The target is an Hsp20/alpha crystallin family protein from Bacillota.

Target sequence: MRYYPNYFDDFFNDTKKQDANTVLRTDIYEKDGYYQICMEVCGIQKENIQIELKDGYLKITATRNINKEDTRVLRQERFTGTYSRSFYIGEGYKQEDIKARFDNGELFILLPTKPVKHEEETRYINIQ

Starting minibinder sequence: SSEKLRKAADEQAEVYYKKFKKAANSKDPKKERNKALDEIKKELEKMFDELIEKLGPSEDELHRIMFLFFNFNASAVTEALERVIKENQ

Computed backbone of the complex, before any changes:
Amino acid sequence: MRYYPNYFDDFFNDTKKQDANTVLRTDIYEKDGYYQICMEVCGIQKENIQIELKDGYLKITATRNINKEDTRVLRQERFTGTYSRSFYIGEGYKQEDIKARFDNGELFILLPTKPVKHEEETRYINIQ
Amino acid sequence: SSEKLRKAADEQAEVYYKKFKKAANSKDPKKERNKALDEIKKELEKMFDELIEKLGPSEDELHRIMFLFFNFNASAVTEALERVIKENQ
Repeated sequence: MRYYPNYFDDFFNDTKKQDANTVLRTDIYEKDGYYQICMEVCGIQKENIQIELKDGYLKITATRNINKEDTRVLRQERFTGTYSRSFYIGEGYKQEDIKARFDNGELFILLPTKPVKHEEETRYINIQ
Repeated sequence: SSEKLRKAADEQAEVYYKKFKKAANSKDPKKERNKALDEIKKELEKMFDELIEKLGPSEDELHRIMFLFFNFNASAVTEALERVIKENQ
């Protein structure tokens, strides 16, 4: 049996959870040789979002915390806690190939559809 | 091509919708929905394996086909679920 991308497992596991489909909802577009991942992160601070690139996987982790001292919760319909989504983008990407910005409750991630050839240096040996 | 992969996933959305609708009308809707999700996941893995075997793509092509295939089909699953949820509201 072939190994499949982790984000596929995450998608199905998250979909089984009640109301998981209302957190980190994602649209993916392609234009001009780039993928754009548009993810809902409403109510989550930019500092509580982590984007990890590892082994060809792009993993987004977001945490919504409510830290309200001296406050009694009377009704809470918004999810709190940590959520993640992973996308297998293939090996060969480096951190610098991937751009991300946060704007008004949305996370936008831009990456080329193929890994960019990196400037690999010619290494010269010094003659002393 | 990406257009063919999208079309195939869009056609699958009706299949998924029927599975989720049947689950929603069952004695244990959440259990049957989760069972359907497990079945869909396994079928998609099988379909992907068959697609890759047929096409024999290069490593670059494989990564792109994998990305498109799984994301298009994830979208189809989501659409089917939302359709059933909306009908039951």

Every structure here is computed, and each mutation's effect is inferred from those predictions rather than measured.

## K30A

We begin with K30A, and relative to the starting design, our reference, predicted binding is essentially unchanged. On the binder's second helix, K30 only grazes the target's K16 and Q18, and alanine makes no lasting contact. There seems to be little to lose here, and the reference stays.

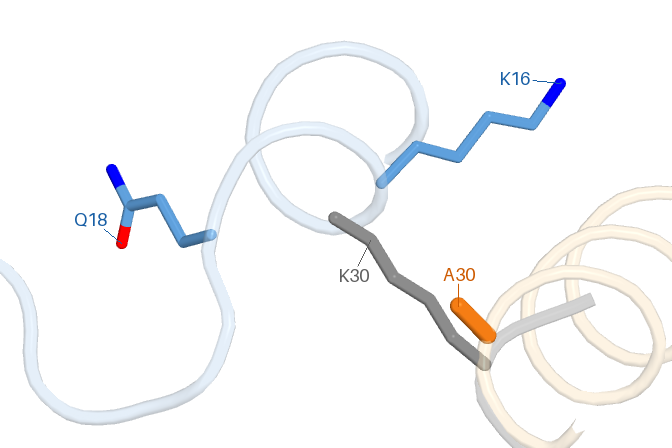
K30A, with the old side chain in gray, the new one in orange, and target residues K16 and Q18 in blue. These views use one predicted model apiece and draw its polar contacts as dashes; the description keeps to bonds found in a majority of the models.

## F67M

Introduce F67M, on helix 3, and what you get is no real shift in predicted binding. The phenylalanine rests against the target's I28, Y35 and I89, while methionine keeps only Y35. New contacts elsewhere, including a salt bridge from binder K30 to target D19, may offset the loss. We keep F67.

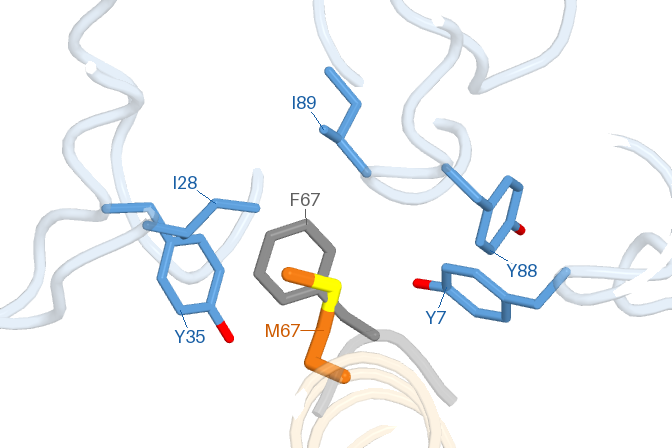
F67M among target residues Y7, I28, Y35, Y88 and I89.

## F67L

Judged against the reference, the F67L variant's predicted hold on the target is looser. The binder can no longer be placed reliably, so we have no new contacts to inspect. Leucine is hydrophobic too, but its shorter, branched shape may fail to span the target's I28, Y35 and I89.

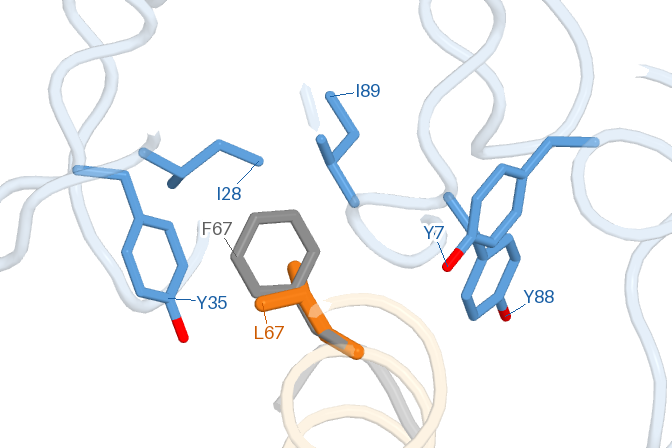
F67L, with the target's I28, Y35 and I89 nearby.

## F67N

When F67N is modeled, the complex is destabilized. Again, no trustworthy arrangement of the two chains emerges. A small polar amide is probably a poor substitute for an aromatic ring on this largely hydrophobic patch, and phenylalanine stays.

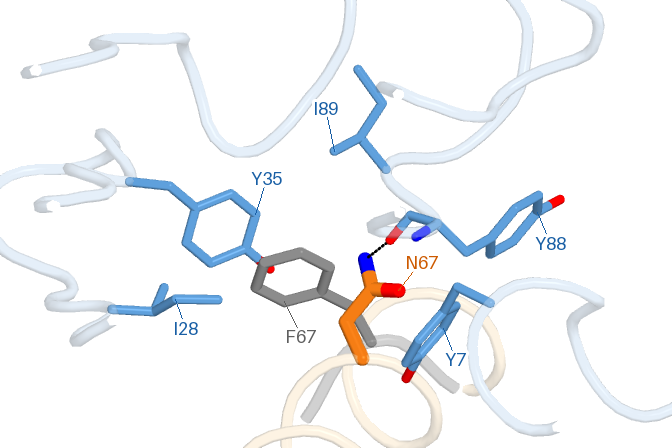
F67N beside the target patch that includes I28, Y35 and I89.

## L68F

With L68F, the binder is expected to bind much as before. This helix 3 leucine only brushes the target's E30 and Y35, and the larger ring finds no consistent partner. Elsewhere, binder D60 gains a salt bridge to target K114, while binder R64 loses its hydrogen bond to target Y35. The mutation is not carried forward.

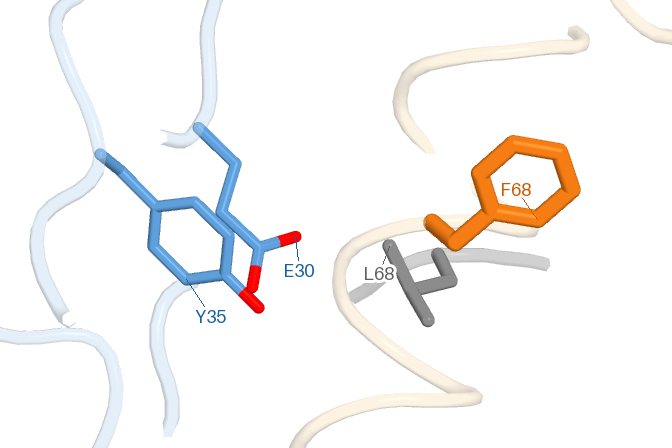
L68F alongside target residues E30 and Y35.

## R64E/N71H

If R64E/N71H is tested, the prediction is that it comes out behind the reference. On helix 3, R64 forms a salt bridge with target E30 and a hydrogen bond with target Y35, while N71 hydrogen-bonds to the target's Y7 and lies against its I28. The variant's placement is uncertain. Glutamate could repel E30 and histidine could crowd its neighbors, but we cannot separate their effects.

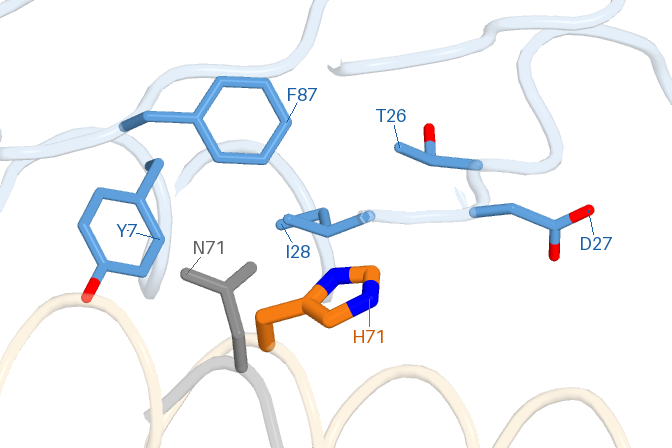
The N71H mutation with target residues Y7, T26, D27, I28 and F87.

## L44P

Next is L44P, and relative to the reference, predicted binding improves. Both leucine and proline at this helix 2 position touch the target's F8. Elsewhere, binder R33 gains a hydrogen bond to the backbone of target Q18, and binder D60 pairs with target K114. Proline usually strains a helix, so a small repositioning is conceivable, but the local contacts do not explain the gain. This variant becomes the reference.

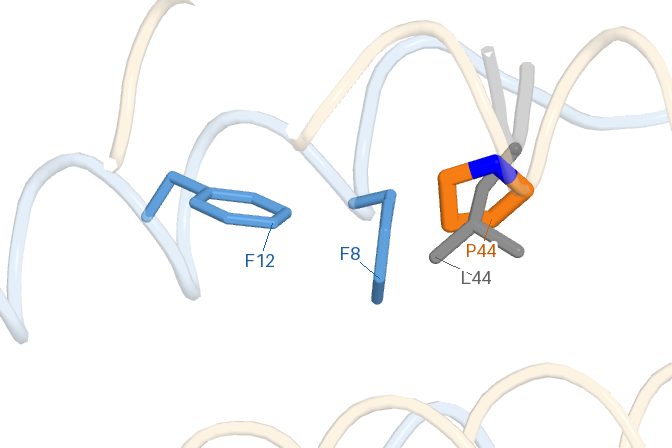
L44P next to the target's F8 and F12.

## M66V

Introduce M66V and you get about the same predicted binding. From helix 3, methionine reaches the target's Y4 and Y88, whereas the shorter valine reaches only Y88. Binder R64 regains its hydrogen bond to target Y35 as binder D60 lets go of target K114, so the changes may roughly cancel. M66 stays.

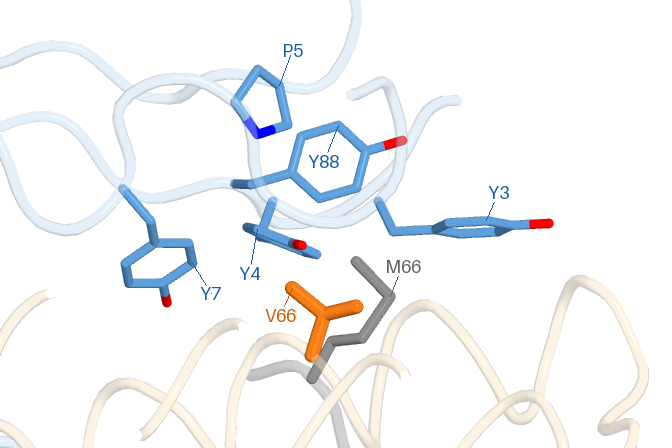
M66V with target residues Y3, Y4, P5, Y7 and Y88.

## I85V

Judged against the reference, the I85V variant's modeled grip is neither firmer nor looser. Near the end of helix 3, isoleucine leans on the target's A20, and valine no longer maintains that contact. This small hydrophobic touch appears dispensable, and the reference is unchanged.

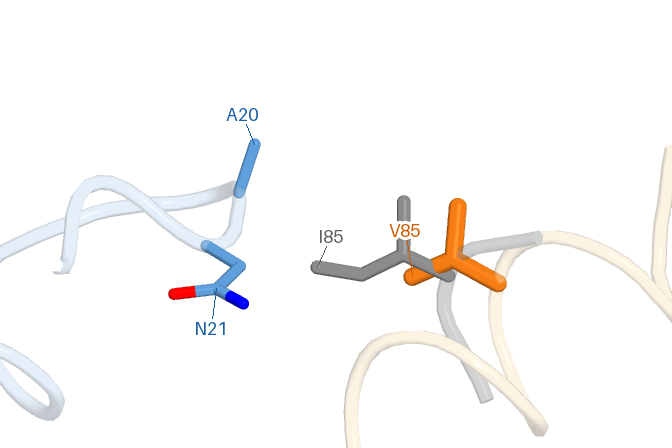
I85V near the target's A20 and N21.

## T78L

When we model T78L, the complex is stabilized. Threonine at this helix 3 site meets only the target's V23, but leucine also reaches the target's F11 and R85. A longer, nonpolar side chain plausibly fills the space between them and buries more surface. The new reference carries L44P/T78L.

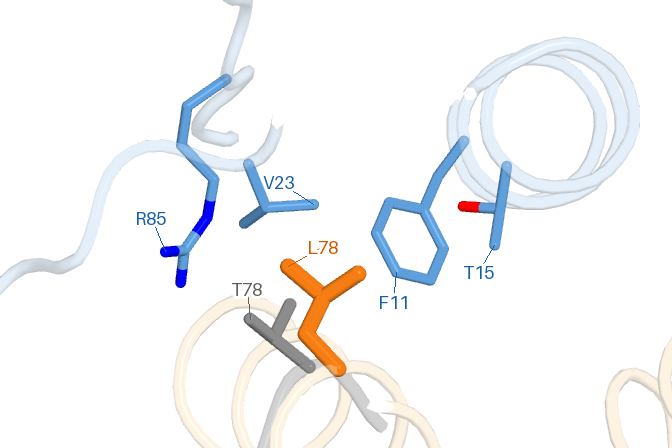
T78L among target residues F11, T15, V23 and R85.

## F67T

With F67T, the binder is predicted to bind far less avidly. The ring that covers the target's I28, Y35 and I89 is gone, and the modeled complex is too uncertain to read. Threonine is small, polar and branched close to the backbone, so it probably suits neither the patch nor the helix.

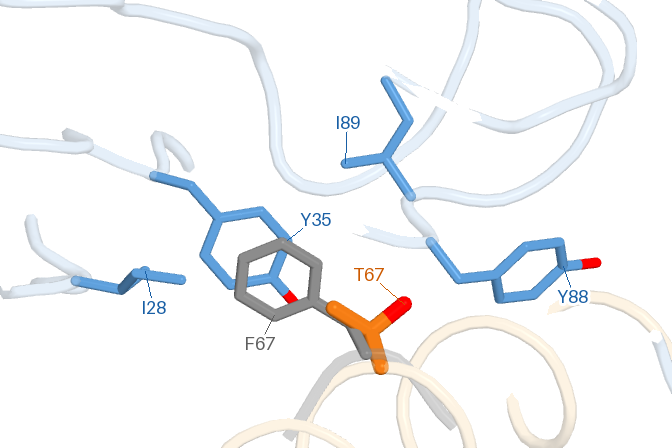
F67T facing the target's I28, Y35, Y88 and I89.

## D38S

Put D38S to the test, and it is expected to fall far behind the reference. On helix 2, aspartate forms a salt bridge with the target's K16. Serine still hydrogen-bonds to that lysine but offers no charge, and the salt bridge from binder E45 to target R2 also disappears. Charge pairing seems to matter here, and we keep D38.

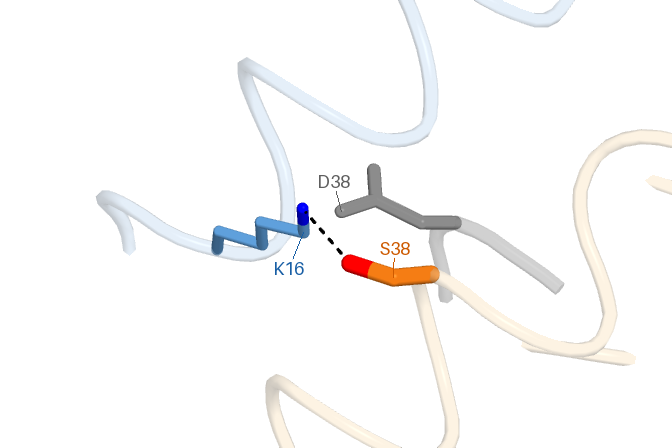
D38S opposite target residue K16.

## L68I

For L68I, predicted binding deteriorates relative to the reference. The leucine has only a glancing contact with the target's Y35, and isoleucine has none that persists, so the contacts offer little explanation. Since phenylalanine was tolerated in the starting design, one possibility is that branching near the backbone sits less comfortably in helix 3.

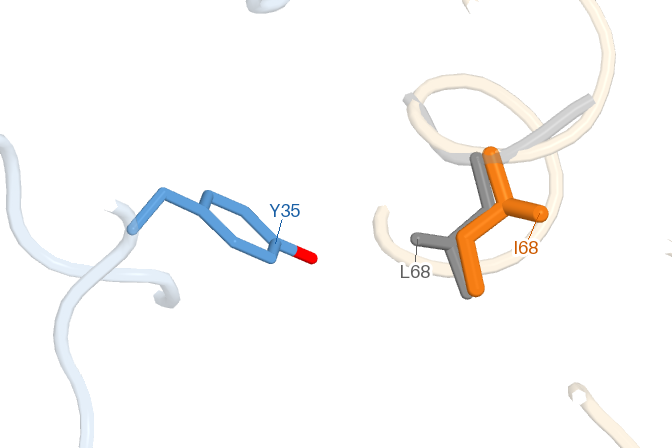
L68I beside the target's Y35.

## L62P

Introduce L62P and what you get is a steep decline in predicted binding. Early in helix 3, leucine just skims the target's Y3, and proline has no stable partner. Salt bridges from binder D60 to target K114 and from binder E45 to target R2 are lost. Proline lacks the backbone hydrogen used in helical hydrogen bonding, so it may distort this stretch. L62 stays.

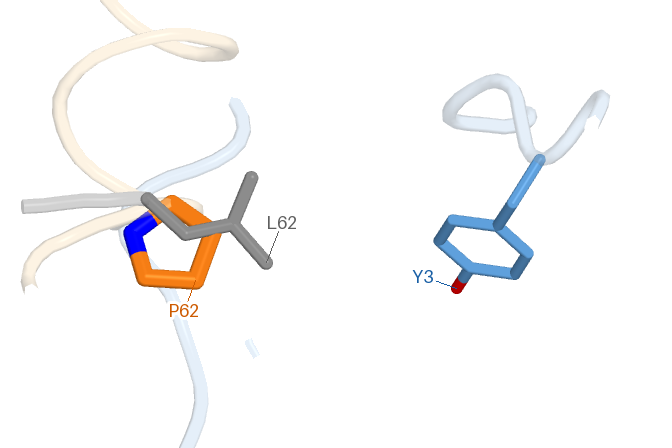
L62P with target residue Y3.

## F67M on the L44P/T78L background

Judged against the current reference, F67M has a far looser predicted hold. Methionine touches the target's Y35 and I89 but misses its I28. Recall that the same mutation was neutral in the starting design, where it also lost I28. That contact alone cannot explain the difference, and perhaps the earlier compensation is unavailable in this background.

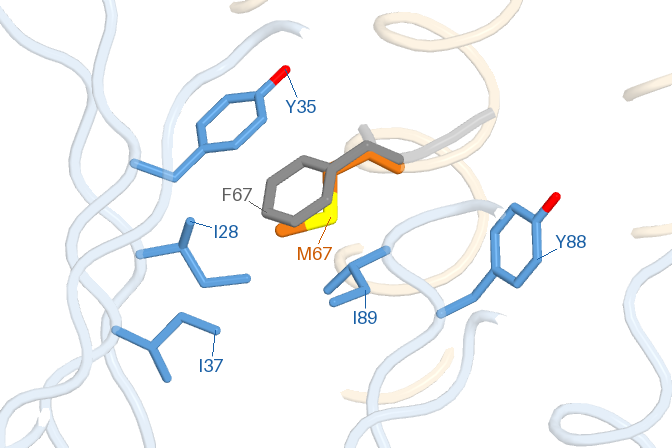
F67M among target residues I28, Y35, I37, Y88 and I89.

## I40V/I85A

When I40V/I85A is modeled, the complex gains stability. On helix 2, valine preserves isoleucine's contact with the target's F12, while on helix 3, alanine withdraws almost entirely from the target's A20. Binder R33 picks up a hydrogen bond to the backbone of target Q18. Smaller side chains may let the binder settle differently, but neither mutation can be credited alone. Both join the reference.

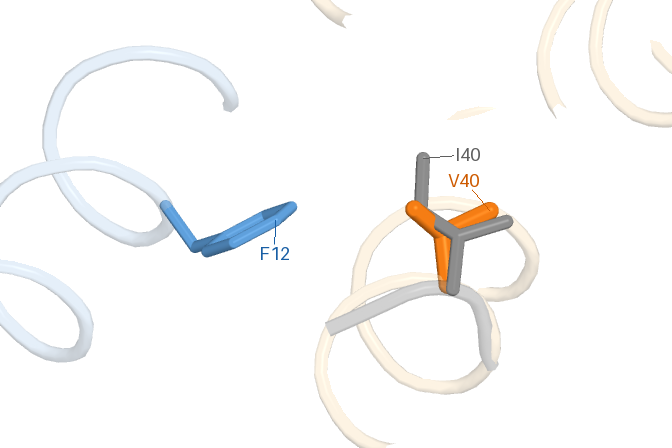
The I40V mutation against the target's F12.

## P44L

With P44L, the prediction is that the binder may well bind more avidly. Proline touches the target's F8, whereas the restored leucine touches both F8 and F12. Farther along helix 2, F48 gains contact with target Y7, and D49 forms a salt bridge with target R2.

The opposite swap was favored earlier, when leucine reached only F8, so the preference seems to depend on the surrounding sequence, possibly including V40 one turn away. We carry L44 forward.

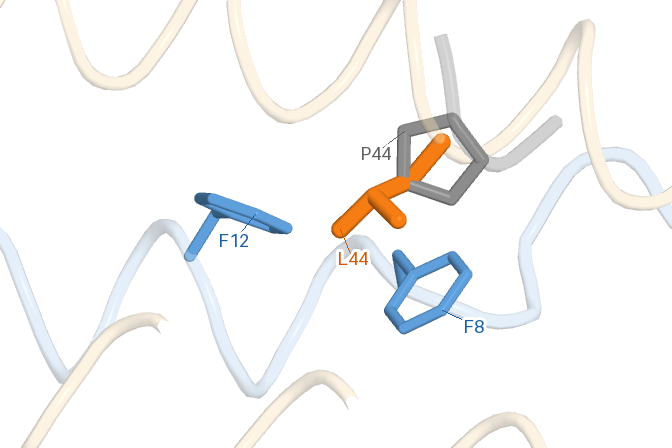
P44L beside target residues F8 and F12.

## M66L

If M66L is tested, it is predicted to trail the reference. Methionine now lies against the target's Y4, Y7 and Y88, with a backbone hydrogen bond to Y7. Leucine gives up both that bond and Y4. Valine also lost Y4, at no apparent cost in an earlier background, so methionine's flexible reach may matter only in some settings. We retain M66.

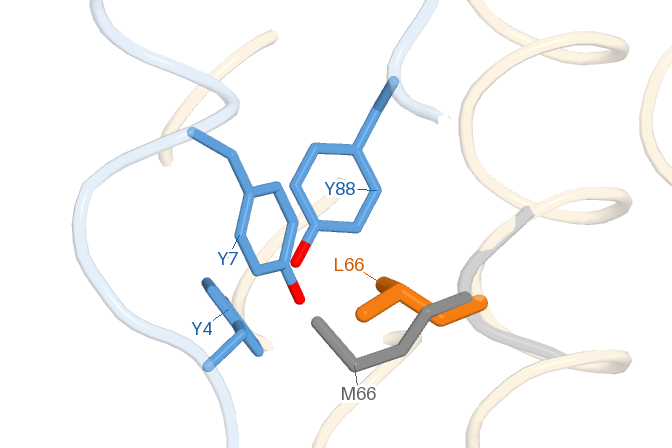
M66L with the target's Y4, Y7 and Y88.

## K41Y

For K41Y, predicted binding deteriorates sharply relative to the reference. This helix 2 lysine rests on the target's F12 and forms a salt bridge with its D9. Tyrosine adds contact with target F8 but offers D9 a hydrogen bond without the charge, and binder D49 loses its salt bridge to target R2. The extra packing apparently cannot repay those losses.

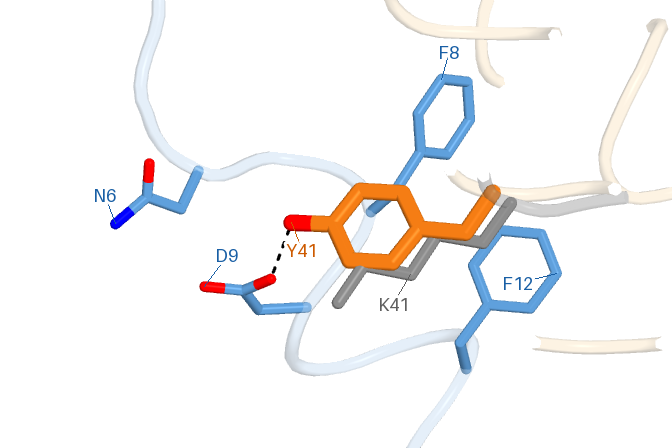
K41Y among target residues N6, F8, D9 and F12.

## What the predictions favor

The best design overall carries I40V/T78L/I85A, with position 44 back at its starting leucine, and it is predicted to bind far better than the starting design.

Its sequence: SSEKLRKAADEQAEVYYKKFKKAANSKDPKKERNKALDEVKKELEKMFDELIEKLGPSEDELHRIMFLFFNFNASAVLEALERVAKENQ

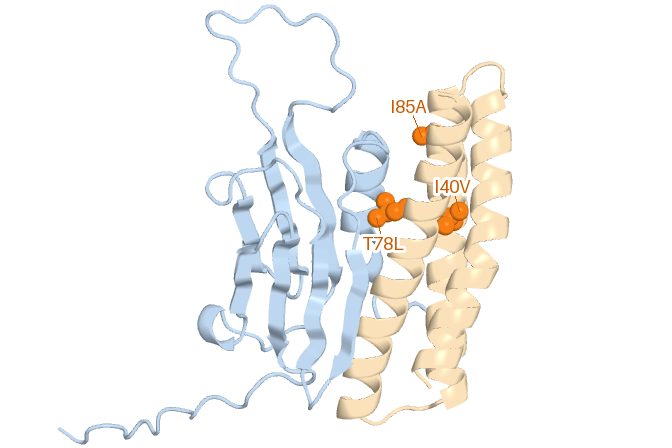
The whole complex, with the target in pale blue, the binder in pale orange, and the side chains changed by I40V/T78L/I85A as orange spheres.

So what does this target want? The predictions favor two helices that present a broad hydrophobic face. On helix 2, L37, V40 and L44 gather around the target's F12, with L44 also reaching its F8. On helix 3, M66 and F70 meet a cluster of target aromatics, including Y7 and Y88. The clearest preferences are phenylalanine at binder position 67, across the target's I28, Y35 and I89, and leucine rather than threonine at 78, against the target's F11, V23 and R85.

Around that face, the predictions favor complementary charges, especially an acid at binder position 38 for target K16 and a base at 41 for target D9. In the best design, the binder's E45 and D49 also pair with target R2, and its D60, R64 and E82 pair with the target's K114, E30 and R25, respectively.

Binder positions 30 and 85 tolerate smaller side chains, while the choices at 44 and 66 depend on the rest of the sequence. The predictions argue against giving up the ring at 67, placing proline at 62 or isoleucine at 68, combining R64E with N71H, or trading the salt bridges at 38 and 41 for neutral hydrogen bonds.